# A minibinder against a Deinococcus kinase

The starting design is an 81-residue minibinder that sits against the C-terminal region of a kinase from Deinococcus, pairing one of its strands with a target strand and resting a helix against the neighboring target helix.

Target sequence, possibly a single domain of the kinase: MLIVFSGLPGTGKSTLARQLAQDGRAVYLRVDTVEAALMNAGHTGITVEGYAVEYAIAADNLKLGLNVVVDCVNPVAATRDAWAAVARQTSTPLVNVEVVCSDTGEHRRRVEARWEDPEQHTGKWSPPGWHGLQEYVRNYEPWQTPRRVLDTSAGTPQDHLTALLALLAAPQVL

Starting binder sequence: SLQTLLEAIFEAAASDDDDEPEFFRELVEFFAKALGVSAKEFRKELKRAARASDGDEVTFDFGGYRITVDKNNLLTIKPRR

The predicted pose of the binder on its target:
């Protein structure tokens, strides 16, 4: 199974994706990890490279019969369609989960807290601050394909995980 | 598909319990187990919300969650607290 987490930075997407991968013993792929590694190796002007690396690694692991959990923004149809192509080429069930935070004040608080936390920065790579987030918002296209939506604006991390498992509960029926 | 899901919800809400689609019964049991709630109460609340709906989506609150099934945009789950 290929499970693709999508959504803006600061929605709680990575926390859920990591926990799901750990509990399900799945391969965890995070685009920010690849991009941070490339930047820390001296590369600049990174655009599609992190995604391209992850499409290839996901395909390899899916062909081995391993479940894969992907953690990325997926702001445009091109990346969303590329993940669907990976699933199709490997004859693998695809589940798209979009994680949103519909409370703008809570979303801002999370983005700002992450920016202020030194542990969230990885060498030359940094998460967006609130101003940086607005570029992600401007570039985030409406979805044209099926997805399942988890809104993390309220509740505990455990509530979010319970809701996520409910969203995943009927992959064969949906 | 989610269109199939929404259609099954409205069909079940319009019918007696004996005439419910099997897909709908399976789905209710799956979601109720995952959310840790009574399948009987979940089914009852889902049907009540469908009867109150304007036709393009169903939204209801159950077990501390807000759940929306949308004709075009899928299943959404939001914890309320």
């Amino acid at each position: 199974m290929l499970i693709v987490f999508s959504g803006l930075p600061g929605t709680g997407k990575s926390t859920l994706a990591r926990q799901l991968a750990q509990d399900g013993r799945a391969v965890y792929l995070r685009v920010d990890t690849v991009e941070a590694a490339l930047m820390n190796a001296g590369h600049t002007g990174i655009t599609v490279e992190g995604y391209a690396v992850e499409y290839a690694i996901a395909a390899d692991n899916l062909k081995l019969g391993l479940n894969v959990v992907v953690d990325c923004v997926n702001p445009v149809a091109a990346t969303r369609d590329a993940w669907a192509a990976v699933a199709r080429q490997t004859s693998t069930p695809l589940v798209n989960v979009e994680v949103v935070c519909s409370d703008t004040g809570e979303h801002r608080r999370r983005v700002e807290a992450r920016w202020e936390d030194p542990e969230q920065h990885t060498g030359k790579w940094s998460p967006p601050g609130w101003h940086g987030l607005q570029e992600y918002v401007r570039n985030y296209e409406p979805w044209q394909t099926p997805r399942r939506v988890l809104d993390t604006s309220a509740g505990t991390p455990q509530d979010h995980l319970t809701a996520l498992l409910a969203l995943l509960a009927a992959p064969q029926v949906l | 598909s989610l269109q199939t899901l929404l259609e099954a919800i409205f069909e079940a809400a319009a019918s007696d319990d004996d005439d419910e689609p099997e897909f709908f019964r399976e789905l209710v049991e799956f979601f109720a187990k995952a959310l840790g709630v009574s399948a009987k109460e979940f089914r009852k609340e889902l049907k009540r919300a469908a009867r109150a709906s304007d036709g393009d989506e169903v939204t209801f609150d159950f077990g501390g969650y807000r759940i929306t099934v949308d004709k075009n945009n899928l299943l959404t789950i939001k914890p309320r607290r």

The structures and binding effects described here, however plausible, are computed rather than measured.

On the binder's third strand, Leu75 and Ile77 form backbone hydrogen bonds with target Val149, and Ile77 also bonds with Asp151. Phe31, Ala34 and Leu35 of the binder's second helix gather around target Ala166, while binder Leu5 and Phe23 reach the target's C-terminal tail. Throughout, residues numbered above 100 belong to the target. Each variant is made from, and compared with, the current lead, which is initially the starting design.

## The strands facing the target helix

With Leu75 to Gln applied, binding to the target is presumably reduced. Besides pairing with target Val149, the leucine lays its side chain against Leu167 of the target helix. The glutamine cannot be placed reliably, so its contacts are unknown, but a polar amide is probably a poorer partner for that hydrocarbon surface. Leu75 stays.

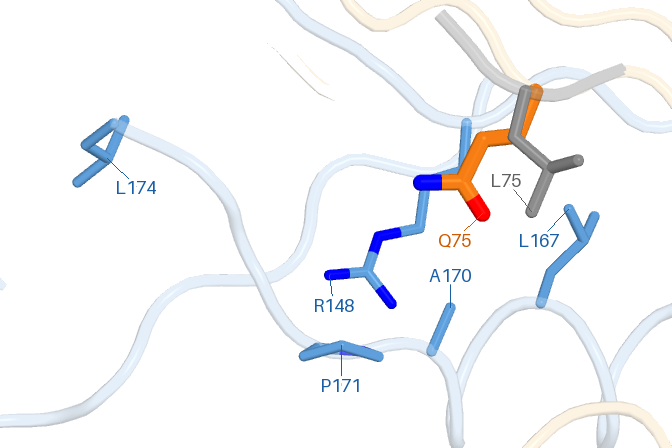
Binder Leu75 to Gln, with the old side chain in gray, the new one in orange, and target residues including Leu167, Ala170 and Pro171 in blue. Each close-up shows one of several predicted models, with close polar atoms joined by dashes; the discussion ignores those that don't recur across predictions.

Pro79 to Glu is predicted to weaken binding greatly. The proline, late in the third strand, rests against target Asp159 and His160, whereas the variant has no dependable modelled position. A carboxylate here could be repelled by Asp159 and nearby Asp151, although that explanation is an inference. The current lead is unchanged.

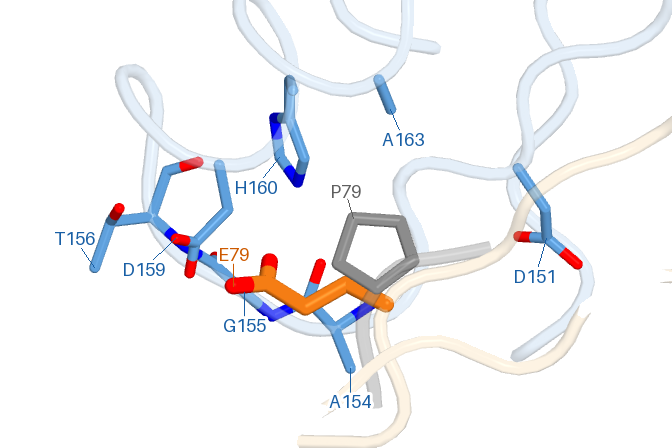
Binder Pro79 to Glu, laid onto the earlier design's pose, with target Asp151, Asp159 and His160.

There is reason to expect that Ile77 to Asp makes binding much weaker. The isoleucine links two parts of the site, its backbone bonding to the target strand while its side chain meets Ala163, Ala166 and Leu167 of the target helix. No trustworthy arrangement emerges for the aspartate. Burying a charge among these nonpolar residues would likely be costly, and the mutation is dropped.

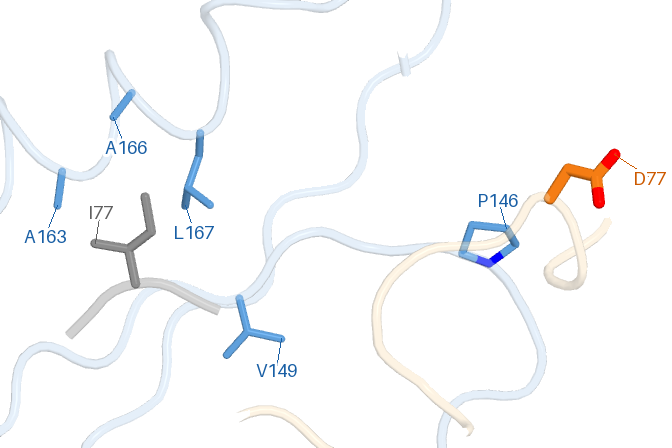
Binder Ile77 to Asp, superimposed on the earlier design's pose, with target Val149, Ala163, Ala166 and Leu167.

Applied together to the current lead, Tyr65 to Ile and Asn73 to Ile strongly disfavor predicted binding. Tyr65, on the second strand, covers target Asp159, Thr162 and Ala163, while Asn73, on the third, only grazes Arg147. Neither isoleucine can be located with confidence. Losing the broad aromatic ring is a plausible cause, but the two mutations are not separated, and neither is kept.

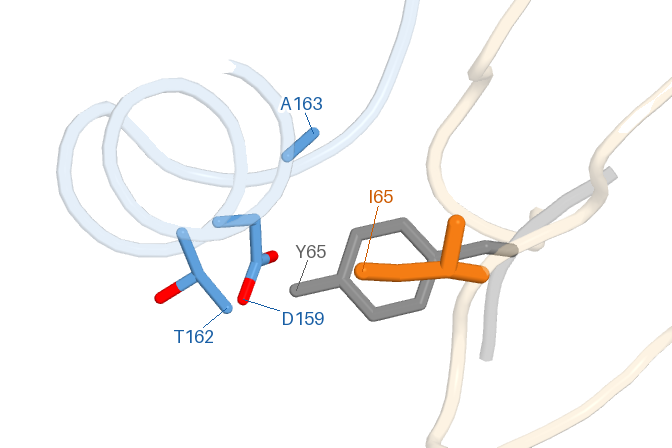
Binder Tyr65 to Ile beside target Asp159, Thr162 and Ala163.

## The target's tail and the ends of the paired strand

It seems that Leu5 to Tyr and Leu74 to Asn, when placed in the current lead, are highly favorable to modelled binding. On the first helix, Leu5 touches target Leu174; the tyrosine instead lies against Val173 and hydrogen bonds to the backbone of Pro171. On the third strand, Leu74 merely leans on target Arg147, whereas the asparagine keeps that contact and hydrogen bonds to both its backbone and its side chain.

Elsewhere, binder Phe23 gains target Gln172 and binder Asn73 gains Pro146 and Val173, while Tyr65 loses Thr162 and Ile77 loses Ala166. Both new side chains appear to satisfy polar groups that the target's loops leave available, though their separate contributions are unknown. This variant becomes the current lead.

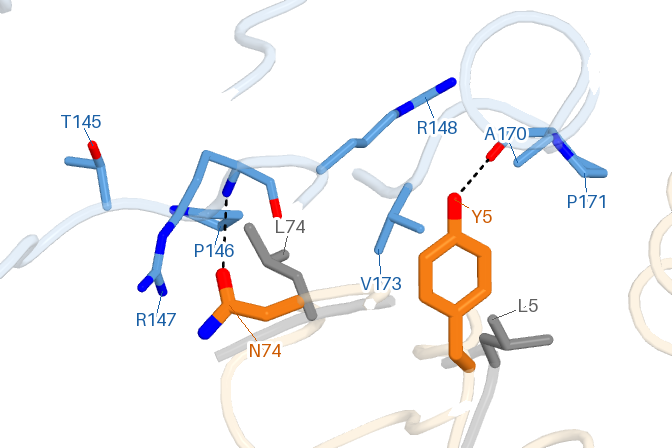
Binder Leu5 to Tyr and Leu74 to Asn, with target Arg147, Pro171 and Val173.

With Phe30 to Tyr and Pro79 to Leu applied, binding is presumably maintained. On the second helix, Phe30 touches target Ala169 and Pro171, and the tyrosine retains only Ala169. Leu79 keeps the proline's contact with target Asp159 and extends to Ala154 and Gly155. These changes may offset each other or may each matter little, and neither is carried forward.

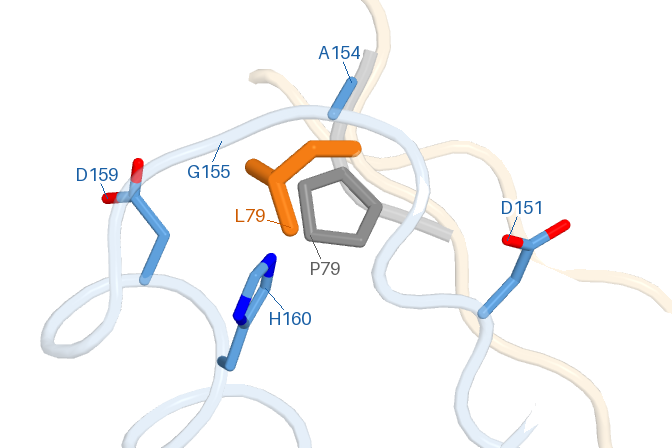
Binder Pro79 to Leu near target Ala154, Gly155 and Asp159.

Glu26 to Leu with Arg81 to Asn leaves computed binding essentially unchanged. Position 26, on the second helix, only brushes target Pro171 with either side chain. The terminal Arg81 skims target Ala154 and Gly155, and the asparagine adds a faint contact with Asp159. Binder Ser1 gains packing and a hydrogen bond at target Leu174, while Lys78 loses a hydrogen bond to target Ser102. Both mutated positions look peripheral, and the current lead stands.

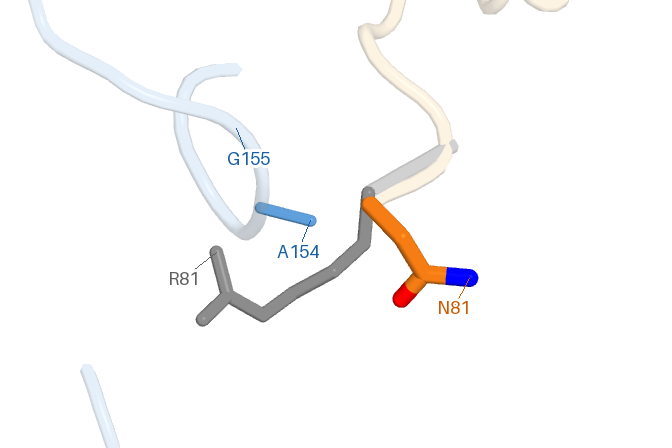
Binder Arg81 to Asn beside target Ala154 and Gly155.

There is reason to expect that Asn73 to Val with Asn74 to Asp makes binding weaker. Position 73 exchanges target Pro146 and Val173 for Arg147 and Val149. Asp74 holds Arg147 only backbone to backbone, without the asparagine's packing or its bond to the arginine side chain, and no salt bridge appears despite the opposite charges. Either mutation could be responsible. Although binder Tyr5 gains packing against target Pro171, both asparagines stay.

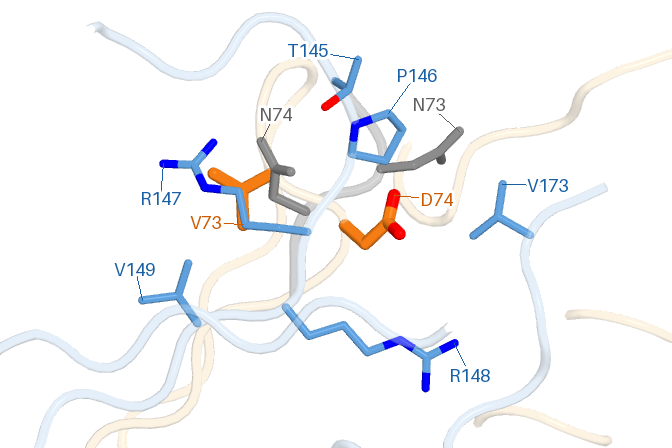
Binder Asn73 to Val and Asn74 to Asp, with target Pro146, Arg147, Val149 and Val173.

## The second helix and the neighboring strand

Applied to the current lead, Phe30 to Gly strongly favors predicted binding. The phenylalanine lies against target Ala169 and Pro171, whereas the glycine scarcely reaches Ala169. Around it, however, binder Tyr5 and Glu26 now settle against Pro171, and Leu27 against Ala170, although Lys78 loses its hydrogen bond to target Ser102. One reading is that the bulky ring holds its neighbors away from the target's tail, so that a side chain can make contacts and still hinder the overall fit. Gly30 joins the current lead.

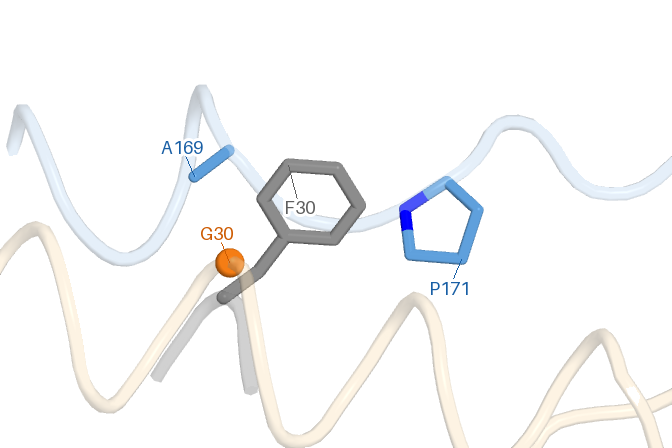
Binder Phe30 to Gly opposite target Ala169 and Pro171.

It seems that Pro21 to Asp and Asn73 to Asp, when placed in the current lead, are unfavorable to modelled binding. Position 21, in a loop, has no persistent target contact in either form, and Asp73 meets target Pro146 and Val173 just as the asparagine does. Binder Ile77 loses contact with target Leu150, but the contacts otherwise explain little. A charge beside nonpolar residues or a more flexible loop might contribute. Both mutations are set aside.

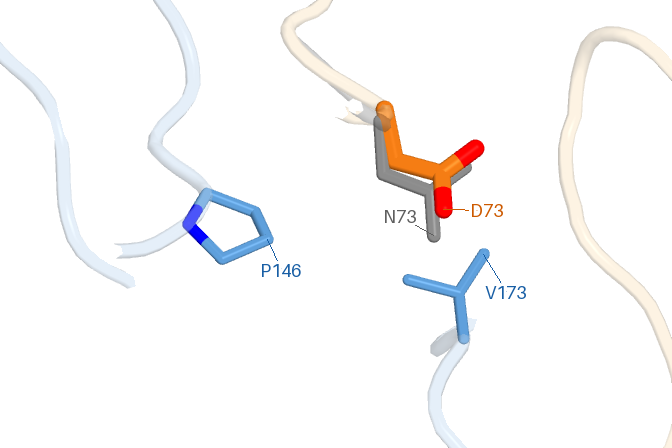
Binder Asn73 to Asp with target Pro146 and Val173.

With Ile77 to Val and Arg81 to Gln applied, binding is expected to stay about the same. Valine preserves the backbone bonds to target Val149 and Asp151 and the packing against Ala163 and Leu167, giving up only Leu150. Gln81, like the arginine, hardly engages target Ala154, Gly155 and Asp159. Unlike aspartate, a smaller branched hydrophobic residue apparently suffices at position 77. The current lead is retained.

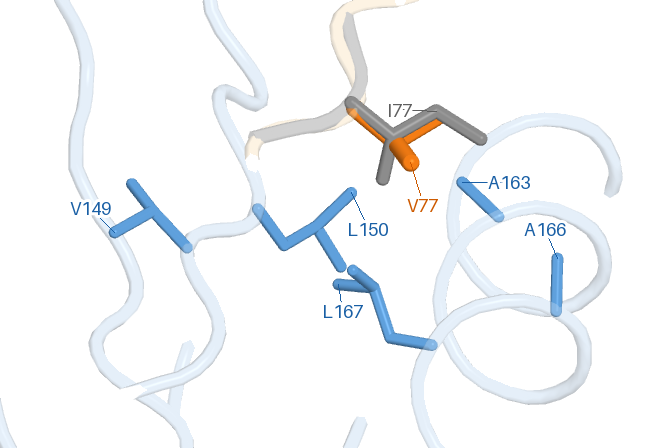
Binder Ile77 to Val among target Val149, Leu150, Ala163 and Leu167.

Leu2 to Arg with Phe31 to Leu is predicted to strengthen binding. Near the binder's N-terminus, Leu2 rests on target Leu174, while the arginine only skirts Pro171, Gln172 and Leu174. Phe31 contacts target Ala166 and Leu167, and the leucine keeps Ala166 alone. Binder Leu75 now reaches Leu167 and Ile77 reaches Ala166, suggesting that the smaller residue lets the third strand close against the target helix.

Against this, Ala34 loses target Leu165, Ile77 loses Leu150, and Tyr65 loses a hydrogen bond to the Asp159 backbone. Neither mutation can be credited alone, and both enter the current lead.

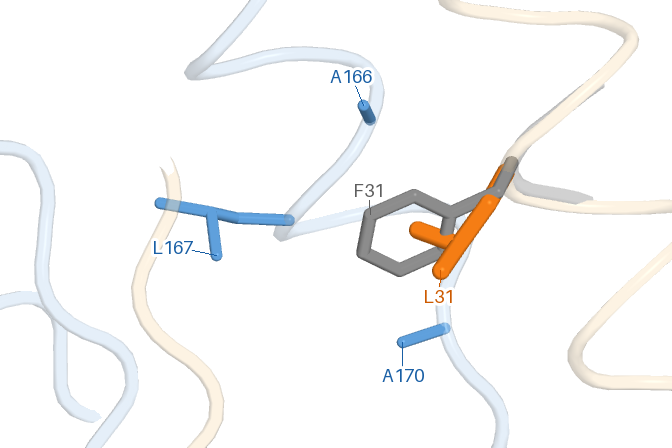
Binder Phe31 to Leu facing target Ala166, Leu167 and Ala170.

There is reason to expect that Phe23 to Ile with Leu35 to Tyr, both on the second helix, makes binding weaker. Phe23 spans target Pro171, Gln172 and Val173, but the isoleucine reaches only Val173. Tyr35 adds target Thr162 to the leucine's contact with Ala166, while binder Leu31 gains Ala170 and Tyr65 recovers its bond to the Asp159 backbone. Reduced coverage of the tail may outweigh these gains, though the tyrosine's bulk could also be a burden. Neither mutation is kept.

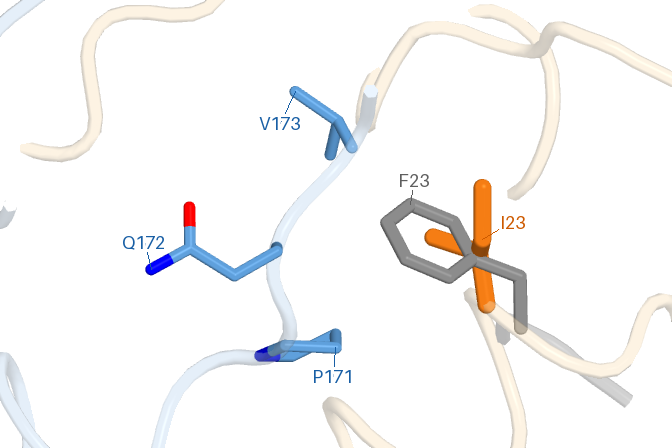
Binder Phe23 to Ile alongside target Pro171, Gln172 and Val173.

Applied to the current lead, Glu26 to Thr with Ala34 to Glu is roughly neutral for predicted binding. Threonine preserves the glutamate's contact with target Pro171, and Glu34 adds Leu165 to the alanine's contact with Ala166. Binder Leu31 shifts from Ala166 to Ala170. Both positions probably lie near enough to solvent to accommodate polar groups. The current lead remains as it is.

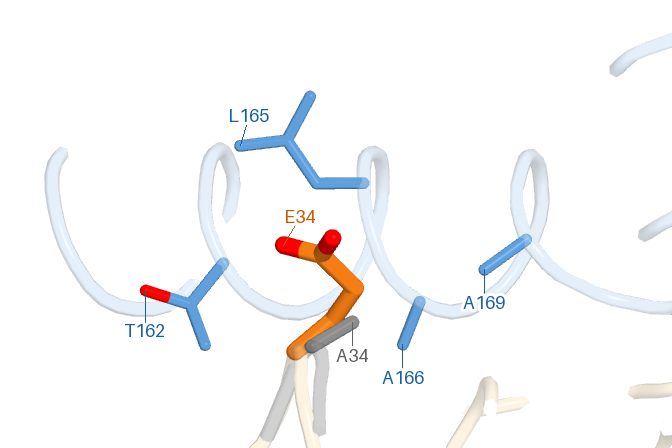
Binder Ala34 to Glu next to target Leu165 and Ala166.

## The third strand and the terminal loop

It seems that Pro79 to Val and Arg80 to Leu, when placed in the current lead, are largely inconsequential for modelled binding. Valine keeps the proline's contacts with target Asp159 and His160 and adds Ala154, which loop position 80 only grazes with either side chain. Binder Tyr65 loses target Thr162. Together with the earlier leucine and glutamate variants, this suggests that nonpolar character matters more at position 79 than the proline ring itself. The pair is not adopted.

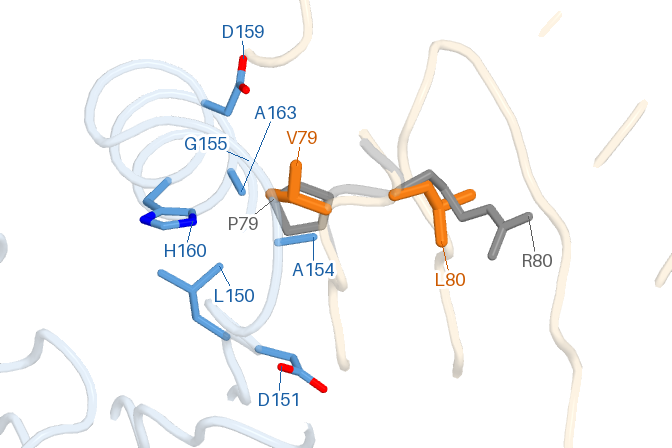
Binder Pro79 to Val and Arg80 to Leu, with target Ala154, Asp159 and His160.

With Thr76 to Leu applied, binding is presumably maintained. Both side chains lie across the strand pair against target Val149, and the larger leucine finds no further partner, which may be why its added hydrophobicity brings no clear benefit. Thr76 stays.

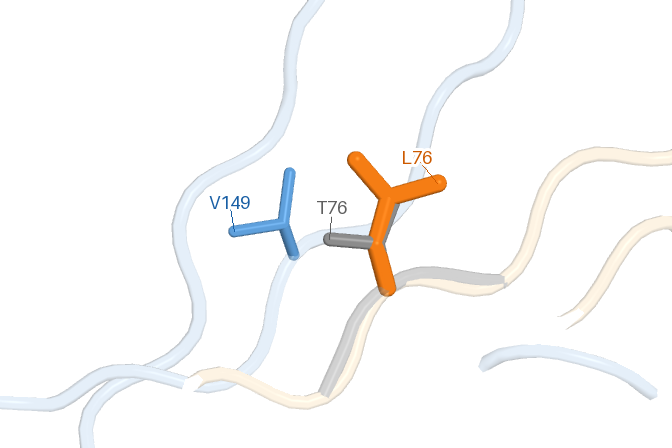
Binder Thr76 to Leu against target Val149.

## The interface as a whole

The best design overall carries Leu2 to Arg, Leu5 to Tyr, Phe30 to Gly, Phe31 to Leu and Leu74 to Asn. It is predicted to bind far better than the starting design, and its interface is modelled with confidence.

Final binder sequence: SRQTYLEAIFEAAASDDDDEPEFFRELVEGLAKALGVSAKEFRKELKRAARASDGDEVTFDFGGYRITVDKNNNLTIKPRR

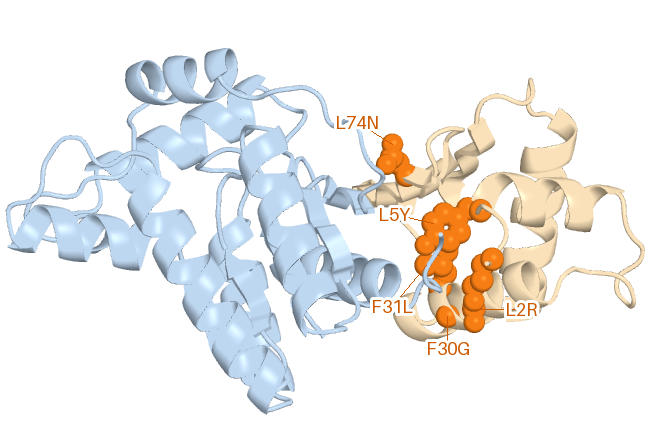
The final complex, with the target in pale blue, the binder in pale orange and the side chains that differ from the start as orange spheres.

The predictions favor a binder strand that pairs with target Val149 and Asp151 while presenting nonpolar side chains to the target helix: leucine at position 75, isoleucine or valine at 77, and proline, valine or leucine at 79. On evidence from paired mutations, they also favor aromatic residues at 23 and 65, asparagine at 73, and side chains that both pack and hydrogen bond, namely Tyr5 at target Pro171 and Asn74 at target Arg147. Along the second helix they prefer less bulk, with glycine at 30 and, less certainly, leucine at 31.

Binder positions 26, 34, 76, 80 and 81 appear to tolerate the replacements tried. The predictions argue most clearly against acidic residues at 77 or 79, glutamine at 75 and an aromatic ring at 30, and more tentatively against aspartate at 73 or 74.